Supplementary note: sequential mutations in a 75-residue minibinder against a cyclin N-terminal domain-containing protein

The starting design is a three-helix minibinder of 75 residues, and its target is a cyclin N-terminal domain-containing protein from Agaricomycetes. All structures and all effects on binding described here are computed; none is measured.

Target sequence: MSTSLYPLASLSQIEKTPSREDGIPEELELDLRAFGCKLIHEAGVLLRQKQVAVATAQILFQRFWYVTSMKQFGIGDIGMGALFLASKLEECQIRMRDLINVYDLLLQRTAHKLKHPSGTSSSGLPCPEFKYVPMSYFGNTFYDLKDALVVAEMQILKRLGFNVHVVLPYGTLVNYLRVLGLTEREDVSNKAWGYLNDARVPLLPETQGYRSR

Starting design: GPDPNLSPEERELIEGFFDFLDDHLKNSPKGSRGSIEFAMFAFLQQAKRLSPEAYRVAARRVQRFRRRLERRRRR

This is the structural model for those sequences.
């Protein structure tokens, strides 16, 4: 019988992730993981989710990529699925429609930034202020996103072996901090990896309440 | 021709990213709208950290891909 603390990635799996075996450069994989965790955090804030659910979602999200290639699934879909699953595990279930709407907002904001990369229009004037447009009532946009969410949640459950109960004993947290140390080598994303460590930090000041601030 | 100021590492990174996007587009459910845009945004920030030439090339490729994606979604 193999012994393990939850289905956690070994250090050798961290160095040989499925994404890197599929030819995705290490720097890109690390940036995608960081950005995905940032999106989970932002979604949690917008949904007023408990910090423990956000932290659990970010852990599930990172564990998923240690066993699955980013060529198969997107960071948005898996982030949304991880937050949905984590909310159920932490008994603060998010309504599917609310989660989908929040991720649609994050998508539209990102698309706006992509369309206006310099922050100005082609004429040099300030670019249009971002304005969220609710999902179309025509076509299958909501239905397609709902299907993607259901698939993402199922894939997380399948790939993590249905051992998704996240207990944060100190030993498990230390193991994740060692994994995060590998990604913190990317200085530009110290704030992004701070969002993973902020699962720990927001849990301390916001969700657990034992620090005043 | 190729951009003479683009290092082999920068070229490999940019080509690898767009290979990744193509594979992702082919393998993802049709409802996976946000994941491409999120990836492109993250990649542009990475390219910006590398060099002005990497950013310029990446940004041009991103705009081309974005327009292709919009056409597919229009039907």
């Amino acid at each position: 019988m193999s012994t393990s603390l939850y289905p956690l990635a070994s250090l050798s799996q961290i160095e040989k992730t499925p994404s890197r075996e599929d030819g995705i450069p290490e720097e890109l994989e690390l940036d995608l993981r960081a950005f995905g965790c940032k999106l989970i955090h932002e979604a949690g804030v917008l949904l007023r989710q408990k910090q423990v659910a956000v932290a659990t979602a970010q852990i599930l999200f990172q564990r998923f990529w240690y066993v699955t290639s980013m060529k198969q699934f997107g960071i948005g879909d898996i982030g949304m699925g991880a937050l949905f699953l984590a909310s159920k595990l932490e008994e603060c279930q998010i309504r599917m429609r609310d989660l989908i709407n929040v991720y649609d907002l994050l998508l539209q904001r990102t698309a706006h930034k992509l369309k206006h990369p310099s922050g100005t229009s082609s004429s040099g004037l300030p670019c249009p202020e971002f304005k969220y447009v609710p999902m179309s009532y025509f076509g299958n946009t909501f239905y397609d996103l709902k299907d993607a969410l259901v698939v993402a949640e199922m894939q997380i459950l399948k790939r993590l072996g249905f051992n998704v109960h996240v207990v944060l004993p100190y030993g498990t947290l230390v193991n994740y901090l060692r994994v995060l140390g590998l990604t913190e080598r990317e200085d530009v994303s110290n704030k992004a990896w701070g969002y993973l460590n902020d699962a720990r930090v927001p849990l301390l000041p916001e969700t657990q309440g034992y620090r005043s601030r | 021709g190729p951009d003479p100021n683009l290092s082999p590492e920068e070229r490999e990174l940019i080509e690898g990213f767009f290979d990744f996007l193509d594979d992702h587009l082919k393998n993802s459910p049709k409802g996976s709208r946000g994941s491409i845009e999120f990836a492109m945004f993250a990649f542009l920030q990475q390219a910006k950290r590398l060099s002005p030439e990497a950013y310029r090339v990446a940004a041009r490729r991103v705009q081309r891909f974005r327009r292709r994606l919009e056409r597919r979604r229009r039907r």

In the predicted complex, helices 1 and 2 of the binder carry most of the interface. From helix 1, binder Leu13 and Phe17 lie against target Pro25 and Leu28, Phe20 covers Ile24, Leu32, Met70 and Lys71, Asp23 forms a salt bridge with Lys71, and His24 hydrogen-bonds to the backbone of Met70. Helix 2 supplies the greasy center: binder Phe38 and Phe41 fill a patch that includes target Phe35, Leu39, Ile75, Leu107, Thr110 and Leu114, with Ala42 close against Phe35. At the edges, binder Ser32 and Ser35 hydrogen-bond to Asp77 and the backbone of Gly76, Arg49 pairs with Asp31, and helix 3 adds a few contacts around Leu114 and Lys115. This design is the current lead until a mutant replaces it.

The first mutant carries Arg33Leu + Phe41Lys, both in helix 2. As we see it, the pair is a large predicted loss for binding, and the current lead stays. In the lead, binder Arg33 only grazes target Leu107 and Thr141, whereas Phe41 is in close contact with Phe35, Thr110, Lys113 and Leu114. The mutant gives no reliable model of the complex, so its new contacts cannot be read. Placing a charged lysine where an aromatic ring met a largely nonpolar surface is a likely contributor, but the two mutations are not separated.

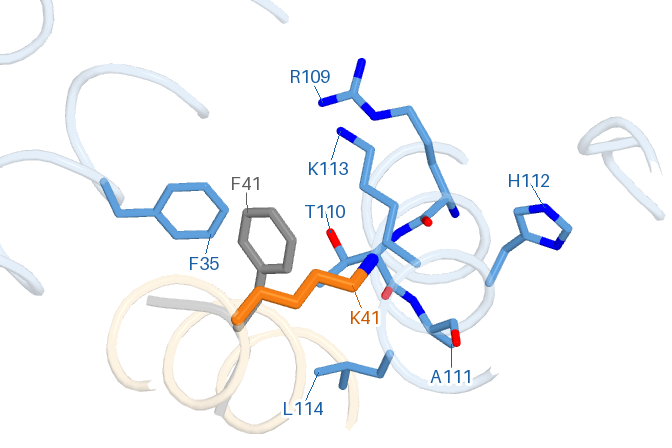
Close-up of Phe41Lys laid onto the earlier design's pose, with the old side chain in gray, the new one in orange and target residues Phe35, Arg109, Thr110, Ala111, His112, Lys113 and Leu114 in blue. Here and below, any dashes link polar atoms that lie close in one sampled model; the description keeps to bonds found in a majority of the models.

The next mutant carries Ala42Leu alone, also in helix 2. The predicted consequence of Ala42Leu is severely weakened binding, and the lead is retained. Binder Ala42 sits directly against target Phe35, and with leucine in its place the complex is no longer modelled with confidence. A plausible reason is size: the small alanine suits a tightly filled spot that may have no room for a bulkier side chain.

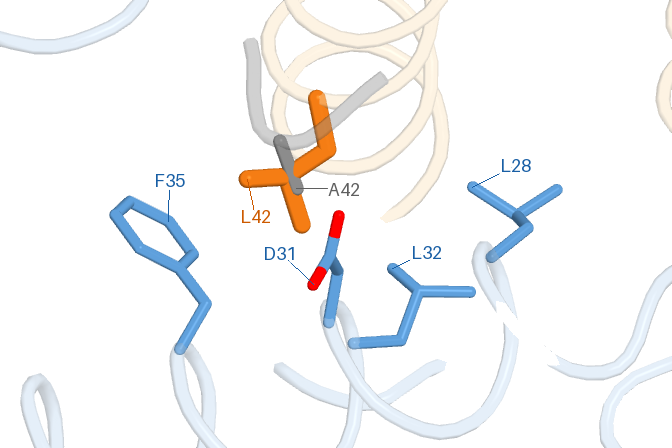
Close-up of Ala42Leu with target residues Leu28, Asp31, Leu32 and Phe35.

Phe20Ile + Arg66Asn changes one residue in helix 1 and one in helix 3. The mutant's affinity for the target is predicted to decrease, and the lead is unchanged. Binder Ile20 keeps its contacts with target Ile24 and Lys71 but gives up Leu32 and Met70. Asn66 merely brushes Lys115, which Arg66 had contacted more fully, although binder Glu70 now forms a salt bridge with that lysine. Elsewhere, Phe41 loses Leu114, Gln63 loses its hydrogen bond to the Leu114 backbone, and Asp23 no longer lies against Lys71. The shorter reach of isoleucine may contribute, but its share cannot be told apart from that of Arg66Asn.

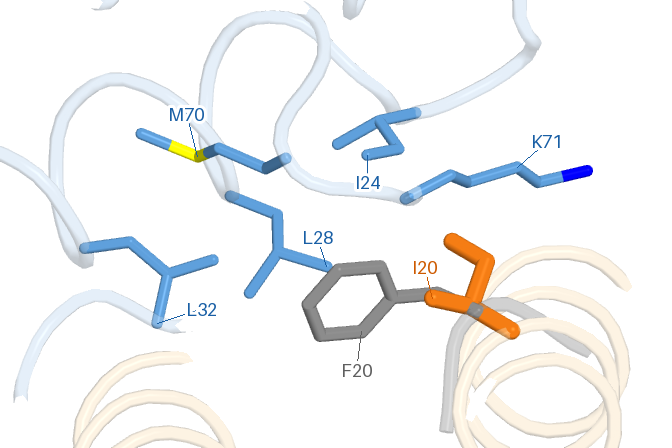
Close-up of Phe20Ile with target residues Ile24, Leu28, Leu32, Met70 and Lys71.

Phe20Glu + Gln46Trp returns to position 20 and adds a change in helix 2. Against the current lead, the pair is predicted to leave the binder essentially unchanged, so it is not carried forward. Binder Glu20 contacts only target Lys71, with which it forms a salt bridge, while Asp23 loses its own salt bridge to the same lysine. Trp46 exchanges Asp31 for Pro25 and Leu28 while keeping Glu27. Phe17 lets go of Leu28, and Glu37, Ala42 and Val62 pick up Ala111, Leu32 and Leu114, respectively. One charge pair appears to replace another, and the nonpolar contacts gained may offset those lost at position 20.

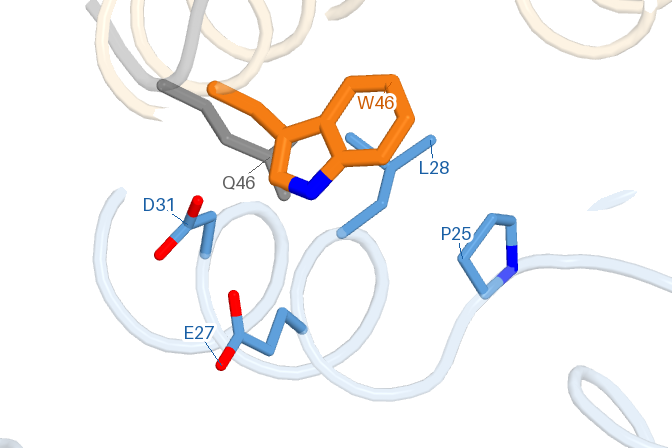
Close-up of Gln46Trp with target residues Pro25, Glu27, Leu28 and Asp31.

Tyr55Glu is a single mutation in helix 3. In our reading it is a predicted non-event for binding, and the lead remains. Binder Tyr55 makes only slight contact with target Pro117, and Glu55 makes no lasting contact at all. With so little touching the target here, the small effect is unsurprising.

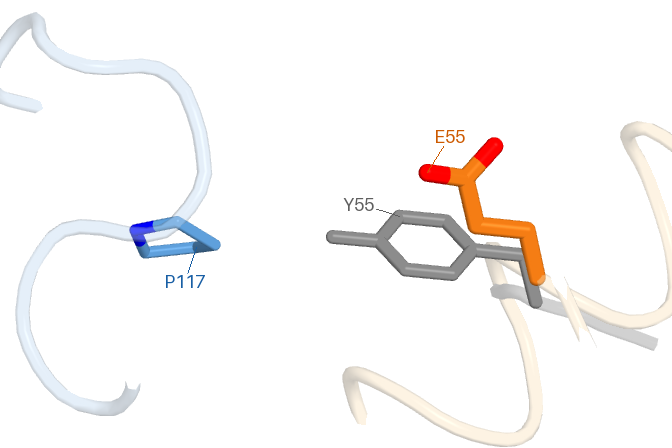
Close-up of Tyr55Glu with target residue Pro117.

Gln46Arg is tested alone, at the helix 2 position that also received tryptophan. The predicted consequence of Gln46Arg is strengthened binding, and the mutant becomes the current lead. Binder Arg46 stays against target Glu27 and Asp31, as glutamine did, and adds a salt bridge with Asp31. Phe20 also gains contact with Leu28. A positive side chain facing two acidic residues is a natural match, and this probably underlies the improvement.

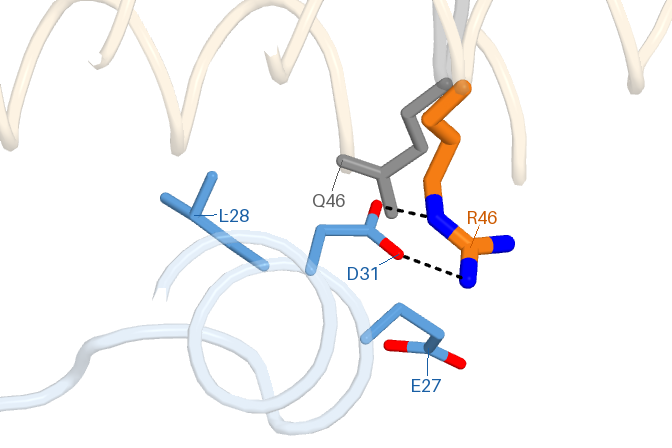
Close-up of Gln46Arg with target residues Glu27, Leu28 and Asp31.

Phe20Met + Asp23Glu alters two helix 1 residues in the Arg46 background. The mutant's affinity for the target is predicted to increase, and both mutations are carried forward. Binder Met20 retains target Ile24, Leu32, Met70 and Lys71 but not Leu28, which Leu13 now contacts in place of Pro25. Glu23 still lies against Lys71, yet the salt bridge made by Asp23 is gone. The listed contacts do not explain the gain, and it cannot be assigned to either mutation.

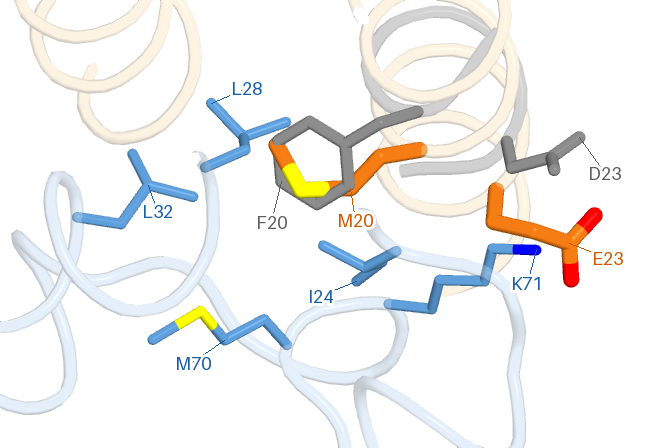
Close-up of Phe20Met + Asp23Glu with target residues Ile24, Leu28, Leu32, Met70 and Lys71.

Tyr55Val revisits the helix 3 position at the margin of the interface. Against the current lead, it is predicted to leave a poorer binder, and it is dropped. Binder Val55 loses the faint contact with target Pro117, while Leu13 regains Pro25. Glutamate lost the same faint contact without a predicted penalty, so the contacts do not account for this result.

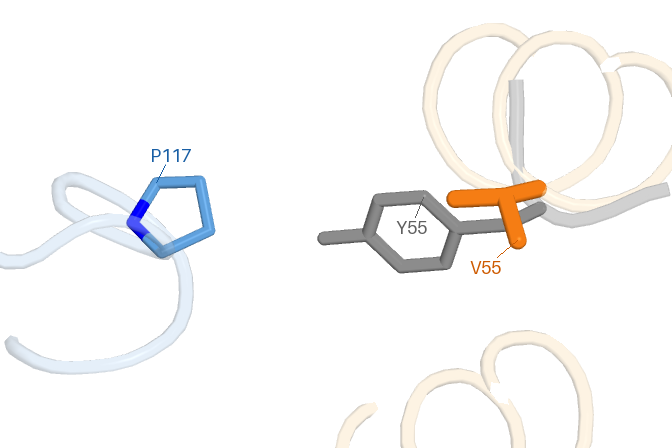
Close-up of Tyr55Val with target residue Pro117.

Arg66Phe is a single mutation in helix 3. We regard it as a predicted non-event for binding, and the lead stands. In this lead, binder Arg66 makes only passing contact with target Ala111, Leu114 and Lys115, and Phe66 has no steady contact. His24, far along the sequence in helix 1, also loses Phe73. The arginine seems to contribute little here, so little is lost with it.

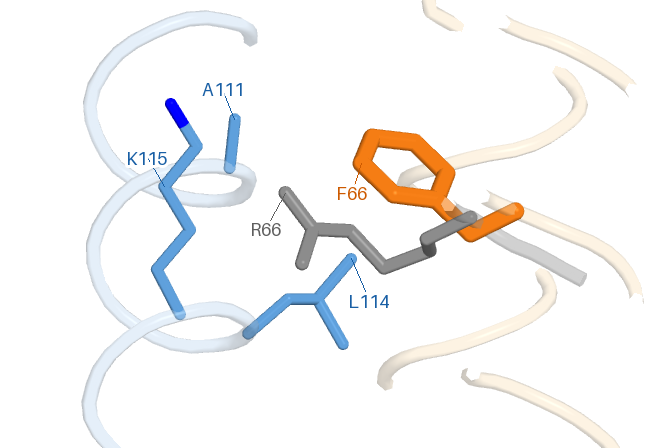
Close-up of Arg66Phe with target residues Ala111, Leu114 and Lys115.

Ala39Gln places a longer, polar side chain in helix 2. Its predicted consequence is preserved binding, and the lead is kept. Binder Ala39 hardly meets target Leu32, whereas Gln39 lies against Leu32 and Ile75 and hydrogen-bonds to the backbone of Ile75. These additions bring no predicted benefit, perhaps because placing a polar side chain beside nonpolar residues carries a cost of its own.

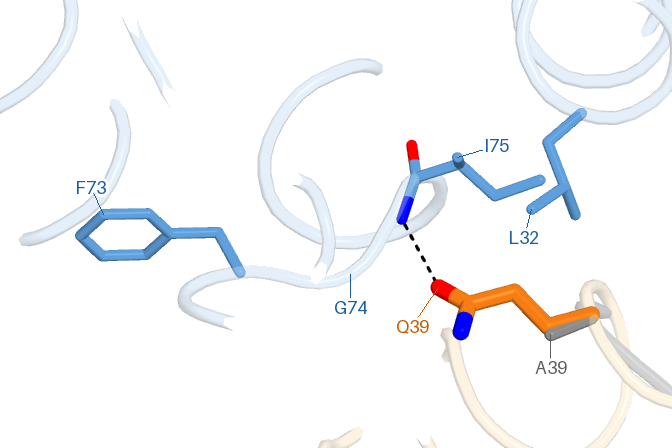
Close-up of Ala39Gln with target residues Leu32, Phe73, Gly74 and Ile75.

Gly31Val + Gly34Met replaces two glycines, one in the loop before helix 2 and one at the start of that helix. The mutant's affinity for the target is predicted to rise, and it becomes the current lead. Binder Gly31 and Gly34 have only slight contact with target Asp77 and Leu107. Val31 now covers Phe73, and Met34 reaches Gly76, Met80, Tyr103, Leu107 and Leu145. Both Ser32, through its backbone, and Ser35 gain a hydrogen bond to Asp77, and Leu44 gains Leu114. In exchange, His24 loses Phe73, Glu37 loses Leu114 and Phe38 loses Gly76. The added nonpolar surface probably helps; Met34 makes more of the new contacts, but neither mutation is isolated.

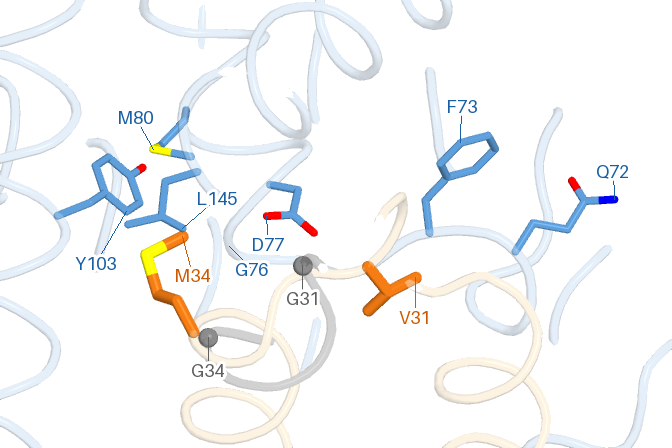
Close-up of Gly34Met + Gly31Val with target residues Gln72, Phe73, Gly76, Asp77, Met80, Tyr103 and Leu145.

His24Gln + Lys30Gln alters helix 1 and the following loop. Against the current lead, the pair is predicted to leave the binder unchanged in strength, and it is not adopted. Binder Gln24 keeps the hydrogen bond to the target Met70 backbone, adds one to the Phe73 backbone, and gains a backbone-to-backbone hydrogen bond with Lys71. Gln30 still skims Asp77, Ala148 and Val151 but not Phe73. Asp19 gains a salt bridge with Lys71, while Val31 loses Phe73 and Met34 loses Gly76. Gains and losses seem to balance.

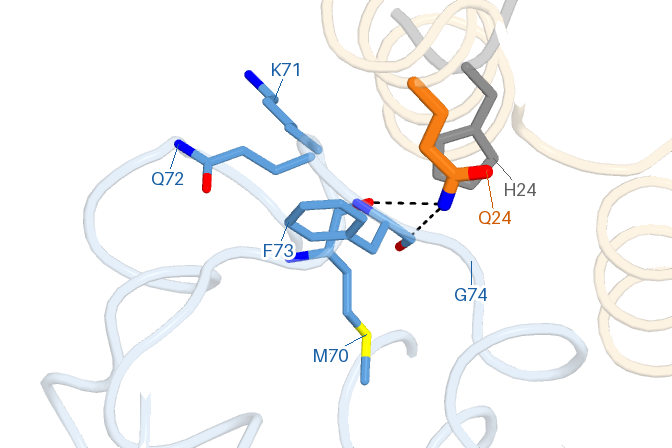
Close-up of His24Gln with target residues Met70, Lys71, Phe73, Gln72 and Gly74.

Glu12Arg + His24Gln keeps the glutamine and pairs it with a charge reversal in helix 1. To our eye this is another predicted non-event for binding, and the lead holds. Binder Arg12 forms a salt bridge with target Glu27, where Glu12 had only brushed Pro25, but Arg46 gives up its own salt bridge with Glu27. Gln24 makes the same hydrogen bonds as in the preceding mutant, and Phe38 loses Ile75. Exchanging one partner of Glu27 for another may explain the lack of net benefit.

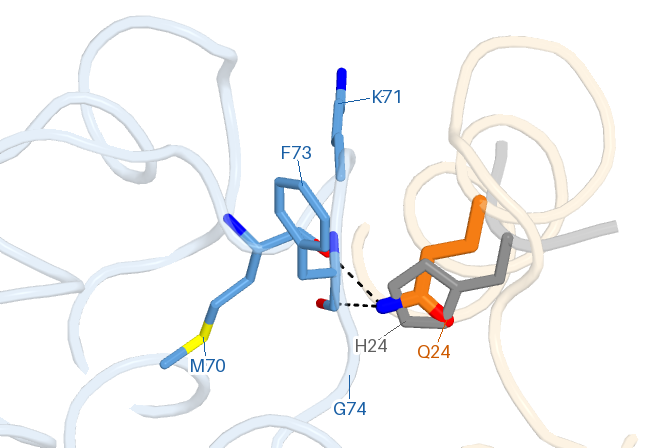
Close-up of His24Gln with target residues Met70, Lys71, Phe73 and Gly74.

Phe17Ile + Ser35Lys changes helix 1 and the start of helix 2. The predicted consequence is severely weakened binding, and the lead stays. Binder Ile17 still meets target Leu28. Lys35 touches Gly74 and Asp77 but loses every hydrogen bond that Ser35 made to Asp77 and to the backbone of Gly76. Ser32 loses its backbone hydrogen bond to Asp77, Val31 loses Phe73 and Met34 loses Leu107. The lost hydrogen bonds are a reasonable suspect, though Phe17Ile may share the blame.

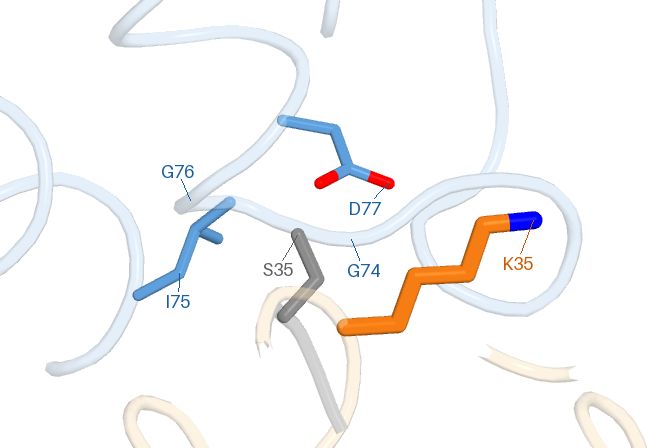
Close-up of Ser35Lys with target residues Gly74, Ile75, Gly76 and Asp77.

Lys30Gln is tested by itself in the loop. The mutant's affinity for the target is predicted to be maintained, so the lead does not change. Binder Gln30 hydrogen-bonds to the backbone of target Gln72 and rests on Phe73 and Val151, where Lys30 had only light contacts. The extra contacts do not translate into a predicted gain, and nothing in them shows why.

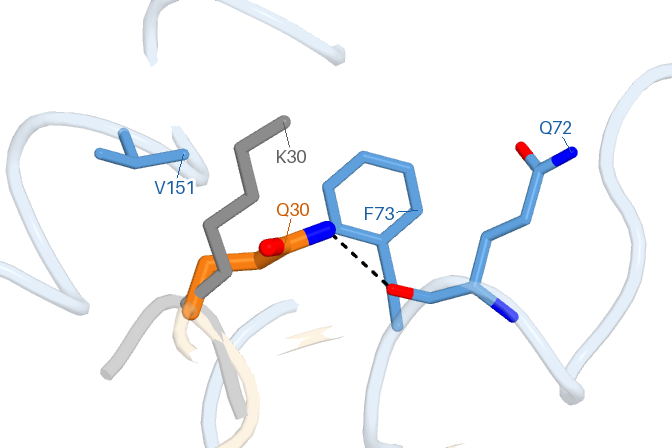
Close-up of Lys30Gln with target residues Gln72, Phe73 and Val151.

The overall best design is therefore the lead carrying Phe20Met + Asp23Glu + Gly31Val + Gly34Met + Gln46Arg. It is predicted to bind far better than the starting design, and its interface is modelled with confidence.

Final design: GPDPNLSPEERELIEGFFDMLDEHLKNSPKVSRMSIEFAMFAFLQRAKRLSPEAYRVAARRVQRFRRRLERRRRR

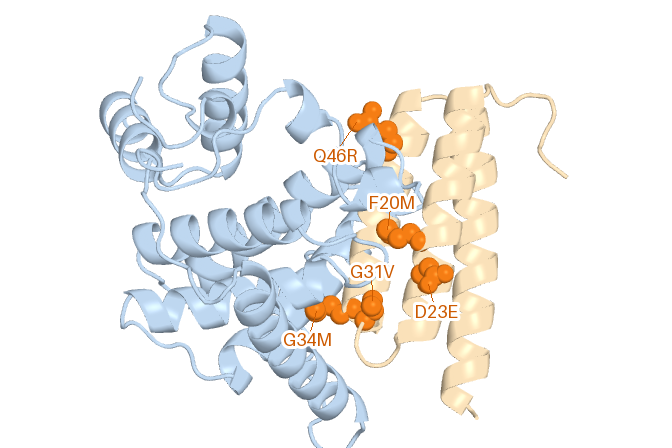
The whole final complex, with the target in pale blue, the binder in pale orange and the side chains that differ from the start as orange spheres.

Taken together, the predictions favor a binder that presents a nonpolar helix 2 to this target. Phe38 and Phe41 fill the patch around target Phe35, Leu107 and Leu114, and a charge at position 41 is best avoided, although lysine was tried there only alongside Arg33Leu. Position 42 calls for a small side chain, since leucine alone is strongly disfavored. Position 46 favors arginine, opposite target Glu27 and Asp31; this is the clearest single gain. Position 34 appears to suit a long nonpolar side chain and position 31 a smaller one, with the credit shared between them. At position 20, methionine belongs to a favored pair and isoleucine to a disfavored one, while glutamate with Trp46 is neutral, so the preference for a long nonpolar side chain is tentative. Position 35 seems to need a small hydrogen-bonding residue near Gly76 and Asp77, and lysine there is a risk. Glutamine is tolerated at positions 24, 30 and 39 without predicted benefit, which shows that added contacts alone do not ensure a gain. In helix 3, position 66 tolerates phenylalanine, while position 55 accepts glutamate but not valine, for reasons the contacts leave open.